Target, a phosphorelay protein from Sulfitobacter: MDGRAAGVKDIVGSLPGIEKVRTRFLALLKERQGTIAHHAVTAWHSTDPKEVRNNLESAQNILHKISGTAGSLGFAPLGCAARDCENGIIDHIEGINGNMAAFPQEIINRLDMFISLSQSVLNSKA

Starting design, a 64-residue minibinder: MKRKSRVTSLAEKIKRLEKFFEERVRDRLAKKETPESQLQEELAFDKELREYFNKNGGGFFFFN

Predicted starting complex, target first:
């Protein structure tokens, strides 16, 4: 129970104390979406393949944690979007052996979807 | 009402990511957070989450 009419409480409101855990997850999500964006922007502007890889891996690690926890807290679409981003980054890293200056549009598309869902979740205070 | 029904160009998507990056920098300066303190917060949450579901035995979906 979050004190705002957002329409998400039907799914996870049955467990005792889950509201506190969800609140903490959301607080971390706000920080994590910014950190992910930081890494993506840094990689986007970089012509150093090592810097691109390091930043994409950093974003991947955070996305992995979100994808592993979001569903159990009632944010399954967010978790799926995080997994899609993670997989897109993995495919890029494993499929590219050279200069990463041409950041793949597919990764940007998936990140945009993830950020949109993240904002939707945060605005609903679910 | 409307939820981004138009096709968003790549350039617009990058600008949105840049905005979140700038907001992140602003928040970090205001909070004086370090990468180490953020990592500790995340580890504490992971532990809290495991303990919560171990004790409450979730009925809706249970995971490791």
């Amino acid at each position: 129970m979050d004190g705002r009419a957002a329409g998400v409480k039907d799914i996870v409101g049955s467990l005792p104390g889950i509201e506190k855990v969800r609140t903490r997850f959301l607080a971390l999500l706000k920080e994590r979406q910014g950190t992910i964006a930081h890494h993506a922007v840094t990689a986007w502007h970089s012509t150093d393949p090592k810097e691109v890889r390091n930043n994409l891996e950093s974003a991947q690690n955070i996305l992995h944690k979100i994808s592993g926890t979001a569903g159990s807290l009632g944010f399954a679409p967010l978790g799926c979007a995080a997994r899609d981003c993670e997989n897109g980054i993995i495919d890029h890293i494993e499929g590219i052996n050279g200069n990463m200056a041409a950041f793949p549009q597919e990764i940007i598309n998936r990140l945009d979807m993830f950020i949109s869902l993240s904002q939707s979740v945060l605005n609903s205070k679910a | 009402m409307k939820r981004k029904s138009r096709v968003t160009s790549l350039a617009e998507k990058i600008k949105r990511l840049e905005k979140f990056f700038e907001e992140r920098v602003r928040d970090r300066l205001a909070k004086k957070e370090t990468p180490e303190s953020q990592l500790q917060e995340e580890l504490a949450f992971d532990k809290e989450l495991r303990e919560y579901f171990n004790k409450n035995g979730g009925g809706f979906f249970f995971f490791n």

The site was a largely helical face of the target. It included nonpolar side chains such as Leu15, Val21, Leu28 and Trp44, and charged ones such as Glu31, Arg32 and Lys65. The starting design could not be placed on the target with confidence.

All structures and binding outcomes here were computed, and none was measured. Each trial made swaps in the binder and was compared with the parent sequence, the best design up to that point. Swaps were carried forward only when the variant improved on it.

## Trial 1

R24K in helix 1 and F63V in helix 3 left predicted affinity about the same. One exchanged similar positive side chains and the other shrank an aromatic one, but the binder still had no reliable placement.

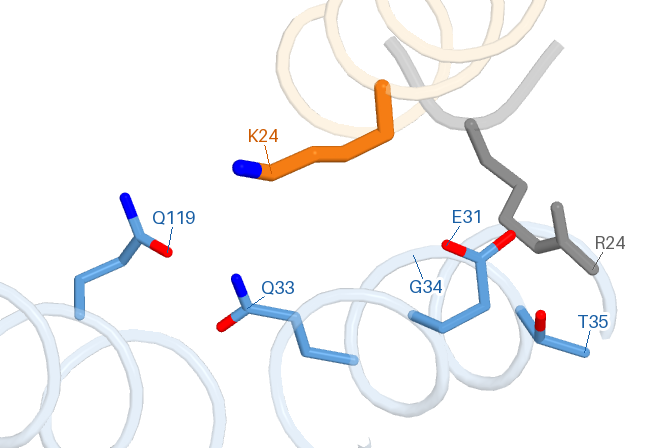
R24K near target Glu31, Gly34 and Thr35, with the old side chain gray, the new one orange and target residues blue. Each close-up shows one of several predicted models, with close polar atoms joined by dashes; some don't hold up in repeat predictions, and the text doesn't count them.

## Trial 2

With R24I, E48Q and Y52Q, the binder was predicted to bind no better or worse. Removing a charge from each of helices 1 and 2, along with an aromatic ring, left its position unresolved.

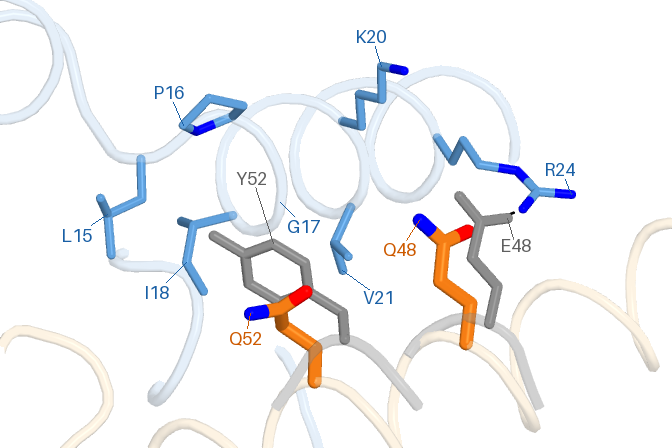
Y52Q and E48Q with target Leu15, Ile18, Lys20, Val21 and Arg24.

## Trial 3

R24Y and F63Q were also expected to make little difference to affinity. An aromatic ring in helix 1 and a polar amide in helix 3 produced no trustworthy complex, so there were no contacts to interpret.

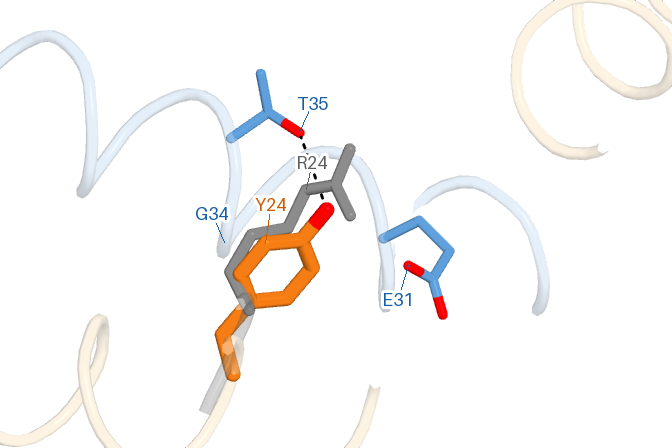
R24Y beside target Glu31, Gly34 and Thr35.

## Trial 4

F21R and Y52F gave a better predicted binder, which became the parent sequence. A well-defined complex now appeared. On helix 1, the binder's Arg21 lay against target His38 and Val41, while on helix 2 its Phe52 settled among target Leu15, Gly17, Ile18 and Val21.

Phenylalanine keeps tyrosine's ring without a hydroxyl that needs a polar partner, which plausibly suited this greasy patch. The swaps came together, though, so neither could take sole credit.

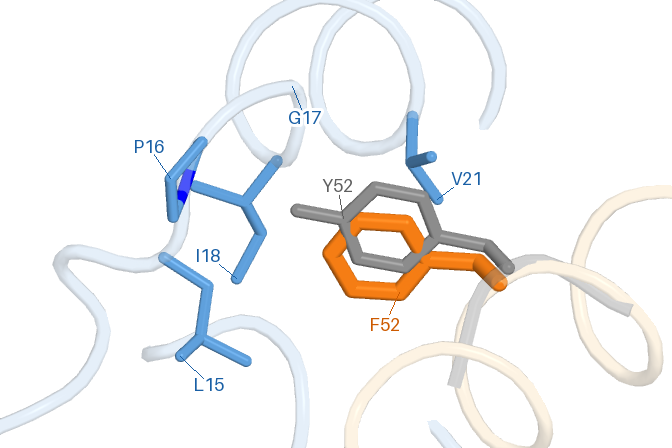
Y52F among target Leu15, Pro16, Gly17, Ile18 and Val21.

## Trial 5

After F20H, E42Y and F45L, predicted affinity was far lower, and the binder could no longer be placed reliably. In the parent sequence, Phe20 had rested on target Gln33, Ile115 and Gln119. The binder's Glu42 had touched target Leu28 and formed a salt bridge with Arg32, and its Phe45 had covered target Val21, Arg24, Phe25 and Leu28. Disturbing a charge pair and both aromatic contacts at once may have removed too much support.

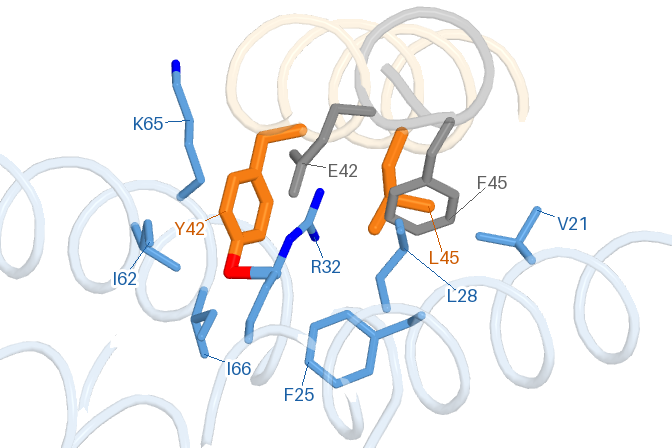
F45L and E42Y near target Val21, Phe25, Leu28, Arg32 and Lys65.

## Trial 6

K4P and S5G had essentially no effect on predicted binding. Both sat in the binder's N-terminal loop and had no persistent contact with the target before or after. The binder's Gln38 picked up a contact with target Glu31, without evident benefit.

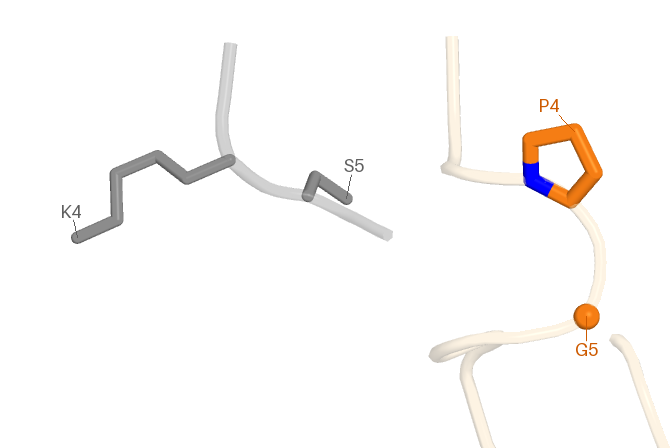
S5G and K4P, with the old binder laid onto the new pose and no target residue close enough to be drawn.

## Trial 7

The variant carrying R21S and G58L was predicted to bind better, and both swaps were kept. The binder's small Ser21 gave up arginine's contact with target Val41 but stayed against His38 and donated or accepted a hydrogen bond there. In helix 3, Leu58 brushed target Val12 and Leu15, where glycine had made no lasting contact.

The binder's Phe61 also reached target Val8, while its Phe53 left target Ser72. Leucine favors a helix more than glycine does and may have steadied helix 3, although its share could not be separated from serine's.

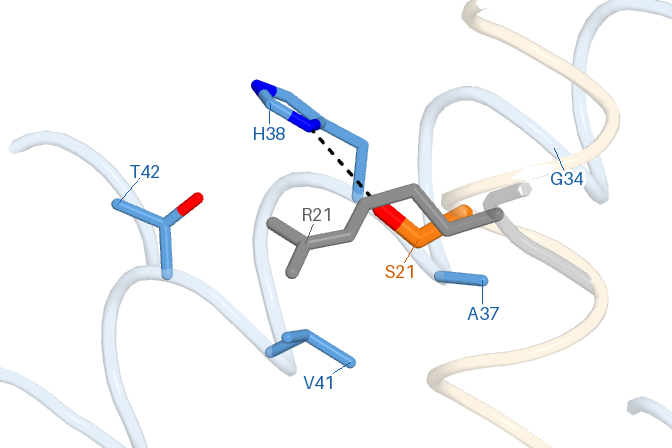
R21S beside target Ala37, His38 and Val41.

## Trial 8

Predicted affinity held steady with F20L and D27R, both in helix 1. The binder's Leu20 kept target Ile115 and traded Gln33 and Gln119 for Ala37. Its Arg27 formed a salt bridge with target Glu31, which aspartate had not engaged, but its Lys31 lost a bridge to that same glutamate. The binder's Ser21 hydrogen bond and Leu17 contact with target Ile108 also went, so gains and losses may have cancelled.

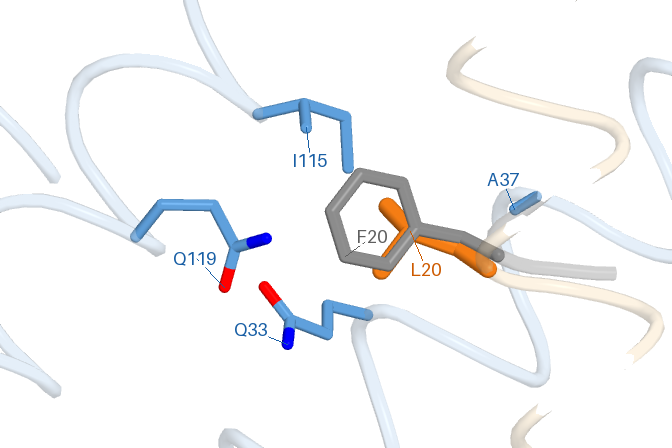
F20L with target Gln33, Ala37, Ile115 and Gln119.

## Trial 9

F20W and R24A yielded a comparable predicted binder. The binder's larger Trp20 still lay on target Ile115 and Gln119. Its Ala24 kept target Gly34 but lost arginine's packing and hydrogen bond with Thr35. Helix 1 also shed contacts with target Trp44, Ile108 and Ala37, so the bigger ring brought no net advantage and the arginine appeared dispensable.

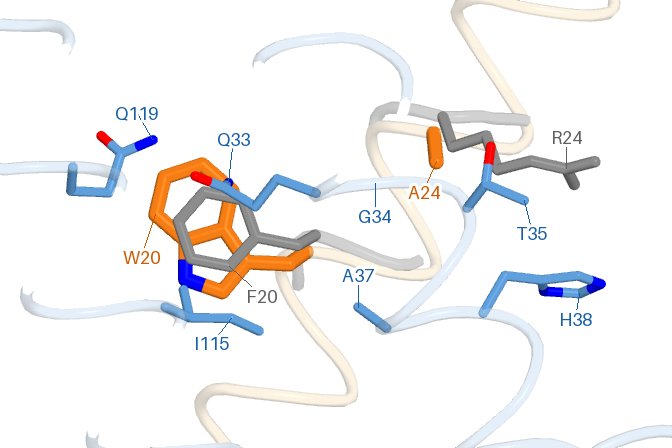
F20W and R24A near target Gly34, Thr35, Ile115 and Gln119.

## Trial 10

The pair F20V and R24E was expected to neither enhance nor reduce affinity. The binder's Val20 touched target Gln33 and Ala37, letting go of Ile115 and Gln119, and its Glu24 sat close to the like charge of target Glu31. New links may have compensated, including a salt bridge from binder Asp27 to target Lys30 and a hydrogen bond from binder Arg28 to target Thr35.

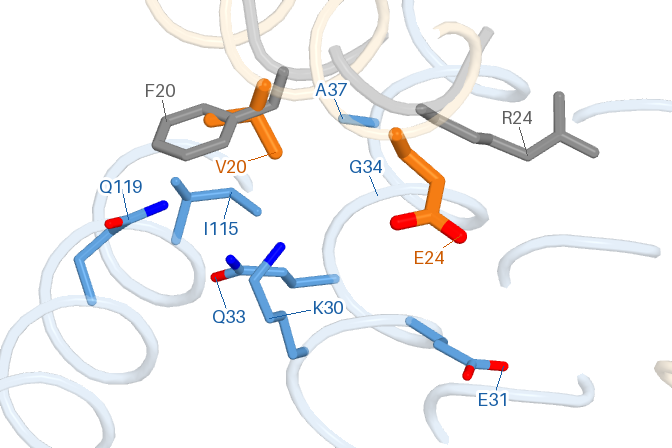
F20V and R24E with target Glu31, Gln33, Gly34 and Ala37.

## Trial 11

L17Y with F52L made a poorer predicted binder. On helix 1, Leu17 had fitted against target Ala37, Ile108 and Leu111. Tyrosine left Ile108, spread to Ala40, Trp44 and Ile115, and hydrogen-bonded to the backbone of Leu111. On helix 2, Leu52 kept target Leu15 and Ile18 but lost Gly17 and Val21.

The binder's Glu48 gained a salt bridge to target Lys20, while its Ser21 hydrogen bond and Lys31 salt bridge disappeared. The smaller residue 52 may have underfilled its patch, or the tyrosine may have crowded helix 1 despite its extra contacts.

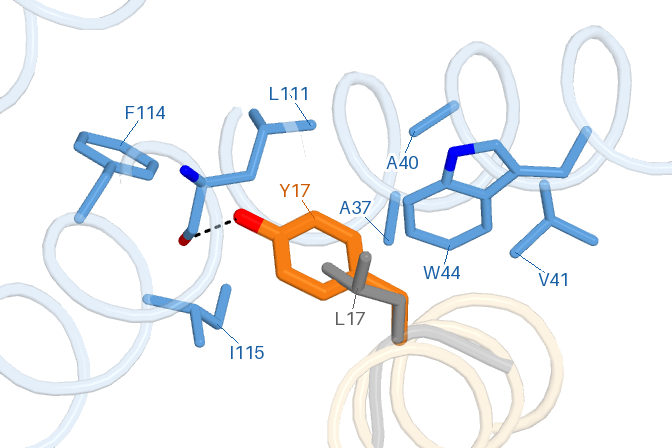
L17Y among target Ala37, Ala40, Trp44, Leu111 and Ile115.

## Trial 12

Together, K4P, E42H and F62G lowered predicted affinity. The binder's His42 lay against target Leu28 and Arg32 but lacked glutamate's salt bridges to Arg32 and Lys65, although binder Asp46 picked up Arg32. In helix 3, Gly62 lost phenylalanine's light touch on target Ser72 and may have loosened the helix. The binder's Pro4 stayed clear of the target and had been tolerated in trial 6, making the other swaps likelier causes.

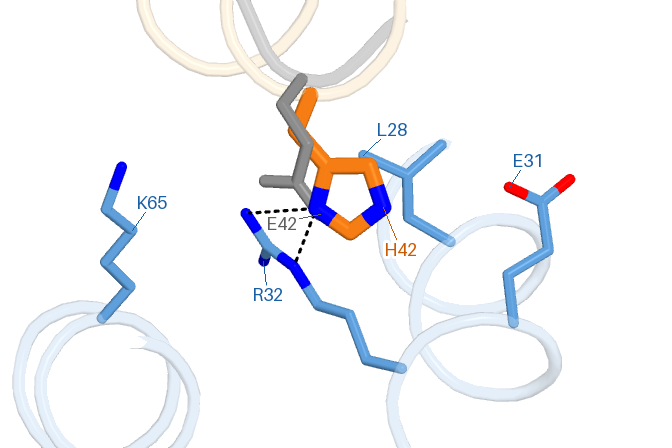
E42H with target Leu28, Glu31, Arg32 and Lys65.

## Trial 13

With L10M and E42P, the design was predicted to bind worse. Methionine in helix 1 kept leucine's contacts with target Trp44, Gln105 and Ile108. The binder's Pro42 only grazed target Leu28 and Arg32, and glutamate's salt bridges were gone, though binder Asp46 now paired with target Arg32 and Lys65. Proline cannot donate a backbone hydrogen bond and may have distorted helix 2.

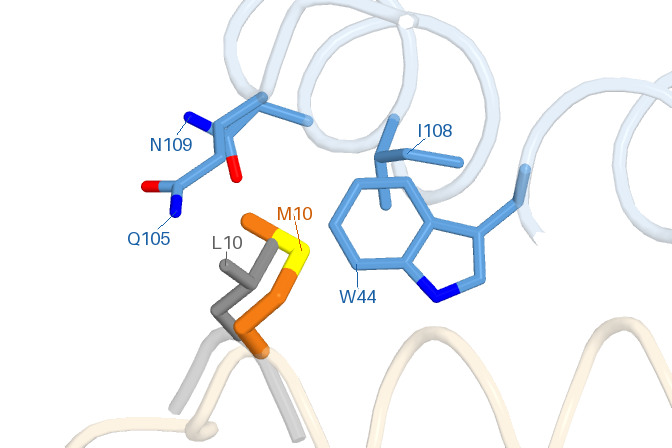
L10M against target Trp44, Gln105 and Ile108.

## Trial 14

L49V, F52K and F61R were expected to reduce affinity. All three trimmed or replaced hydrophobic side chains. The binder's Val49 only skimmed target Val21 and Thr69, where leucine had sat firmly on Thr69, and its Arg61 abandoned target Val8 for a faint contact with Ser72.

The binder's Lys52 kept target Leu15 and Val21 and hydrogen-bonded to the Pro16 backbone, but lost Gly17 and Ile18. Although binder Phe53 moved onto target Ile18 and Ser72, a charged chain was probably a poor substitute for a ring on this nonpolar surface.

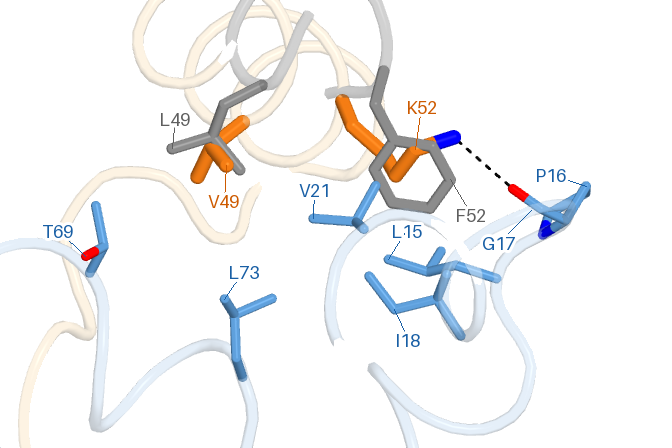
F52K and L49V near target Leu15, Pro16, Ile18, Val21 and Thr69.

## Trial 15

Combining L10M with E48K gave lower predicted affinity. The binder's Met10 again preserved leucine's contacts. Reversing the charge at position 48 in helix 2 broke a salt bridge with target Arg24, and the lysine found no steady partner. Binder Asp46 gained target Lys65, while binder Ser21 lost its hydrogen bond. The broken charge pair was the most visible explanation, but methionine was never tested alone and could have contributed.

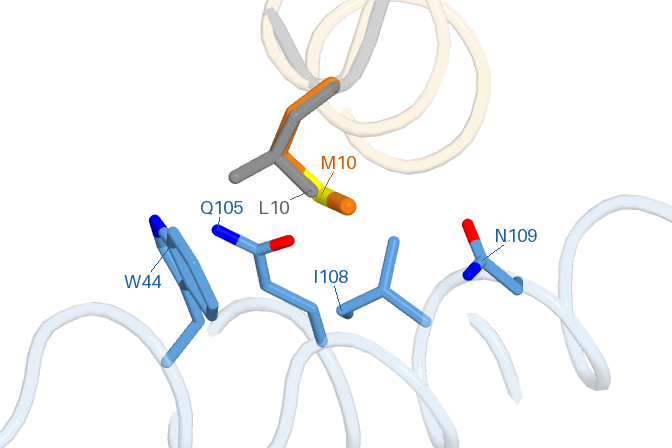
L10M with target Trp44, Gln105, Ile108 and Asn109.

## Trial 16

S9T, E33K and E42H raised predicted affinity, and this variant became the parent sequence. The binder's Thr9, like the serine before it, made no steady contact. In the loop between helices 1 and 2, Glu33 had sat unfavorably near target Glu31, and lysine turned that repulsion into a salt bridge.

The binder's His42 gave up glutamate's bridges but nestled against target Leu28, Glu31 and Arg32, hydrogen-bonding to Glu31. Binder Asp46 took over Arg32, and binder Gln38 and Phe53 gained target Glu31 and Ser72, respectively. Hydrogen bonds from binder Ser21 and Arg24 were lost. Since E42H had also appeared in the poorer variant of trial 12, its value may have depended on the accompanying swaps. Better charge matching around target Glu31 was a plausible source of the gain.

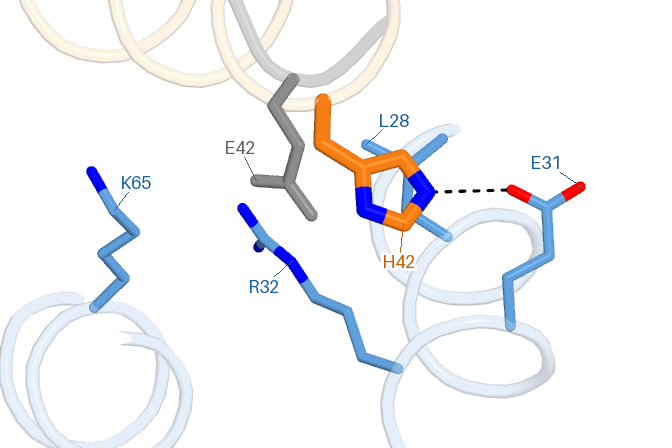
E42H beside target Leu28, Glu31, Arg32 and Lys65.

## Trial 17

I14V, E23D and D46R produced a far poorer predicted binder. In helix 1, Val14 retained target Trp44 and Ile108, and Asp23 lost only a glancing contact with target Lys30. In helix 2, Arg46 forfeited aspartate's salt bridges to target Arg32 and Lys65 and found nothing in their place. The binder shifted, and its Lys13, Gln38 and His42 lost contacts. Putting a positive charge where the target was already positive was the likeliest cause.

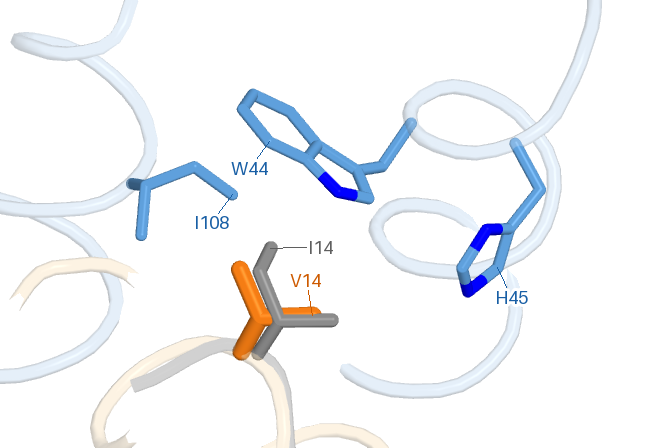
I14V near target Trp44, His45 and Ile108.

## Trial 18

H42V and L58P were expected to reduce affinity sharply. The binder's Val42 kept only target Leu28, losing Arg32 and the hydrogen bond to Glu31. Its Pro58 lost leucine's light contacts with target Ile11, Val12 and Leu15, and its Phe61 came off target Val8, consistent with proline disrupting helix 3. Binder Arg28 replaced Lys31 as a salt-bridge partner of target Glu31, but this and other small gains did not compensate.

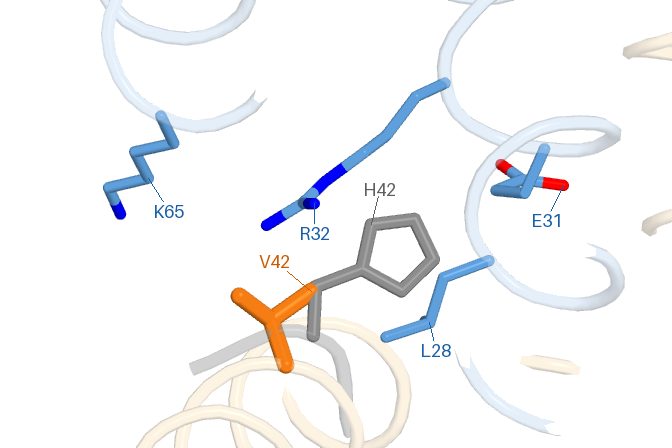
H42V with target Leu28, Glu31, Arg32 and Lys65.

## Trial 19

For L17R and K31L, both in helix 1, predicted affinity was much lower, and no dependable complex remained. The binder's Leu17 had been tucked against target Ala37 and Ile108, and its Lys31 had paired with target Glu31. The swaps put a charge at a nonpolar contact and removed one from a salt bridge, and either could have unseated the binder.

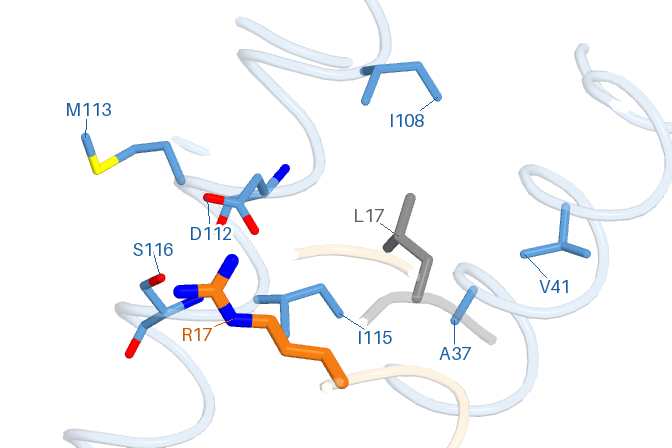
L17R near target Ala37, Ile108, Asp112 and Ile115, with the variant laid onto the earlier design's pose.

## The overall best design

The best design came from trial 16 and carried S9T, F21S, E33K, E42H, Y52F and G58L relative to the start. It was a far better predicted binder, with a confidently modelled interface.

Final sequence: MKRKSRVTTLAEKIKRLEKFSEERVRDRLAKKKTPESQLQEHLAFDKELREFFNKNGLGFFFFN

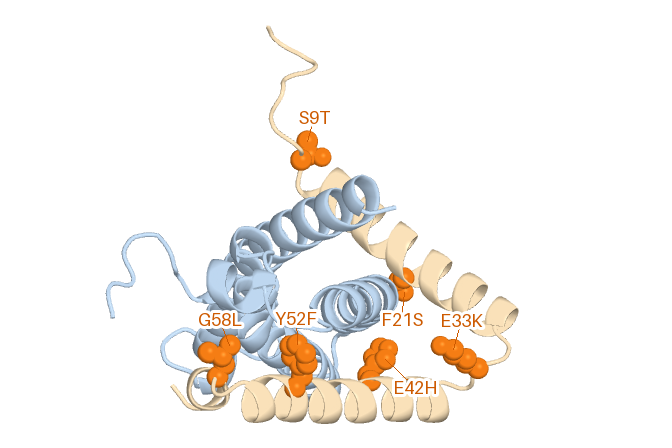
The whole final complex, with the target pale blue, the binder pale orange and side chains that differ from the start as orange spheres.

## What this target wants

The predictions favored two hydrophobic contact regions with matched charges between them, though no swap was tested alone. On binder helix 1, aliphatic Leu10, Ile14 and Leu17 covered the target surface around Trp44, Ile108 and Ala37, flanked by binder Lys13 and Arg16 near target Asp112. Small, polar Ser21 sat against target His38. Binder position 20 accepted nonpolar side chains of several sizes, and position 24 was also permissive.

On binder helix 2, the predictions favored large hydrophobic residues: Phe45 over target Val21, Phe25 and Leu28, Leu49 and Phe53 near target Leu73, and Phe52 by target Leu15 and Ile18. In helix 3, Leu58, Phe61 and Phe62 extended that surface.

The favored charge pattern placed binder Lys31 and Lys33, with hydrogen-bonding His42, around target Glu31. Acidic binder residues met the target's positive ones, with Asp46 facing Arg32 and Lys65, and Glu48 facing Arg24. The changes to avoid, judging from variants with lower predicted affinity, were positive charges at binder positions 46 and 48, charged residues at 17, 52 or 61, smaller side chains at 45, 49 or 52, and proline within the contacting helices.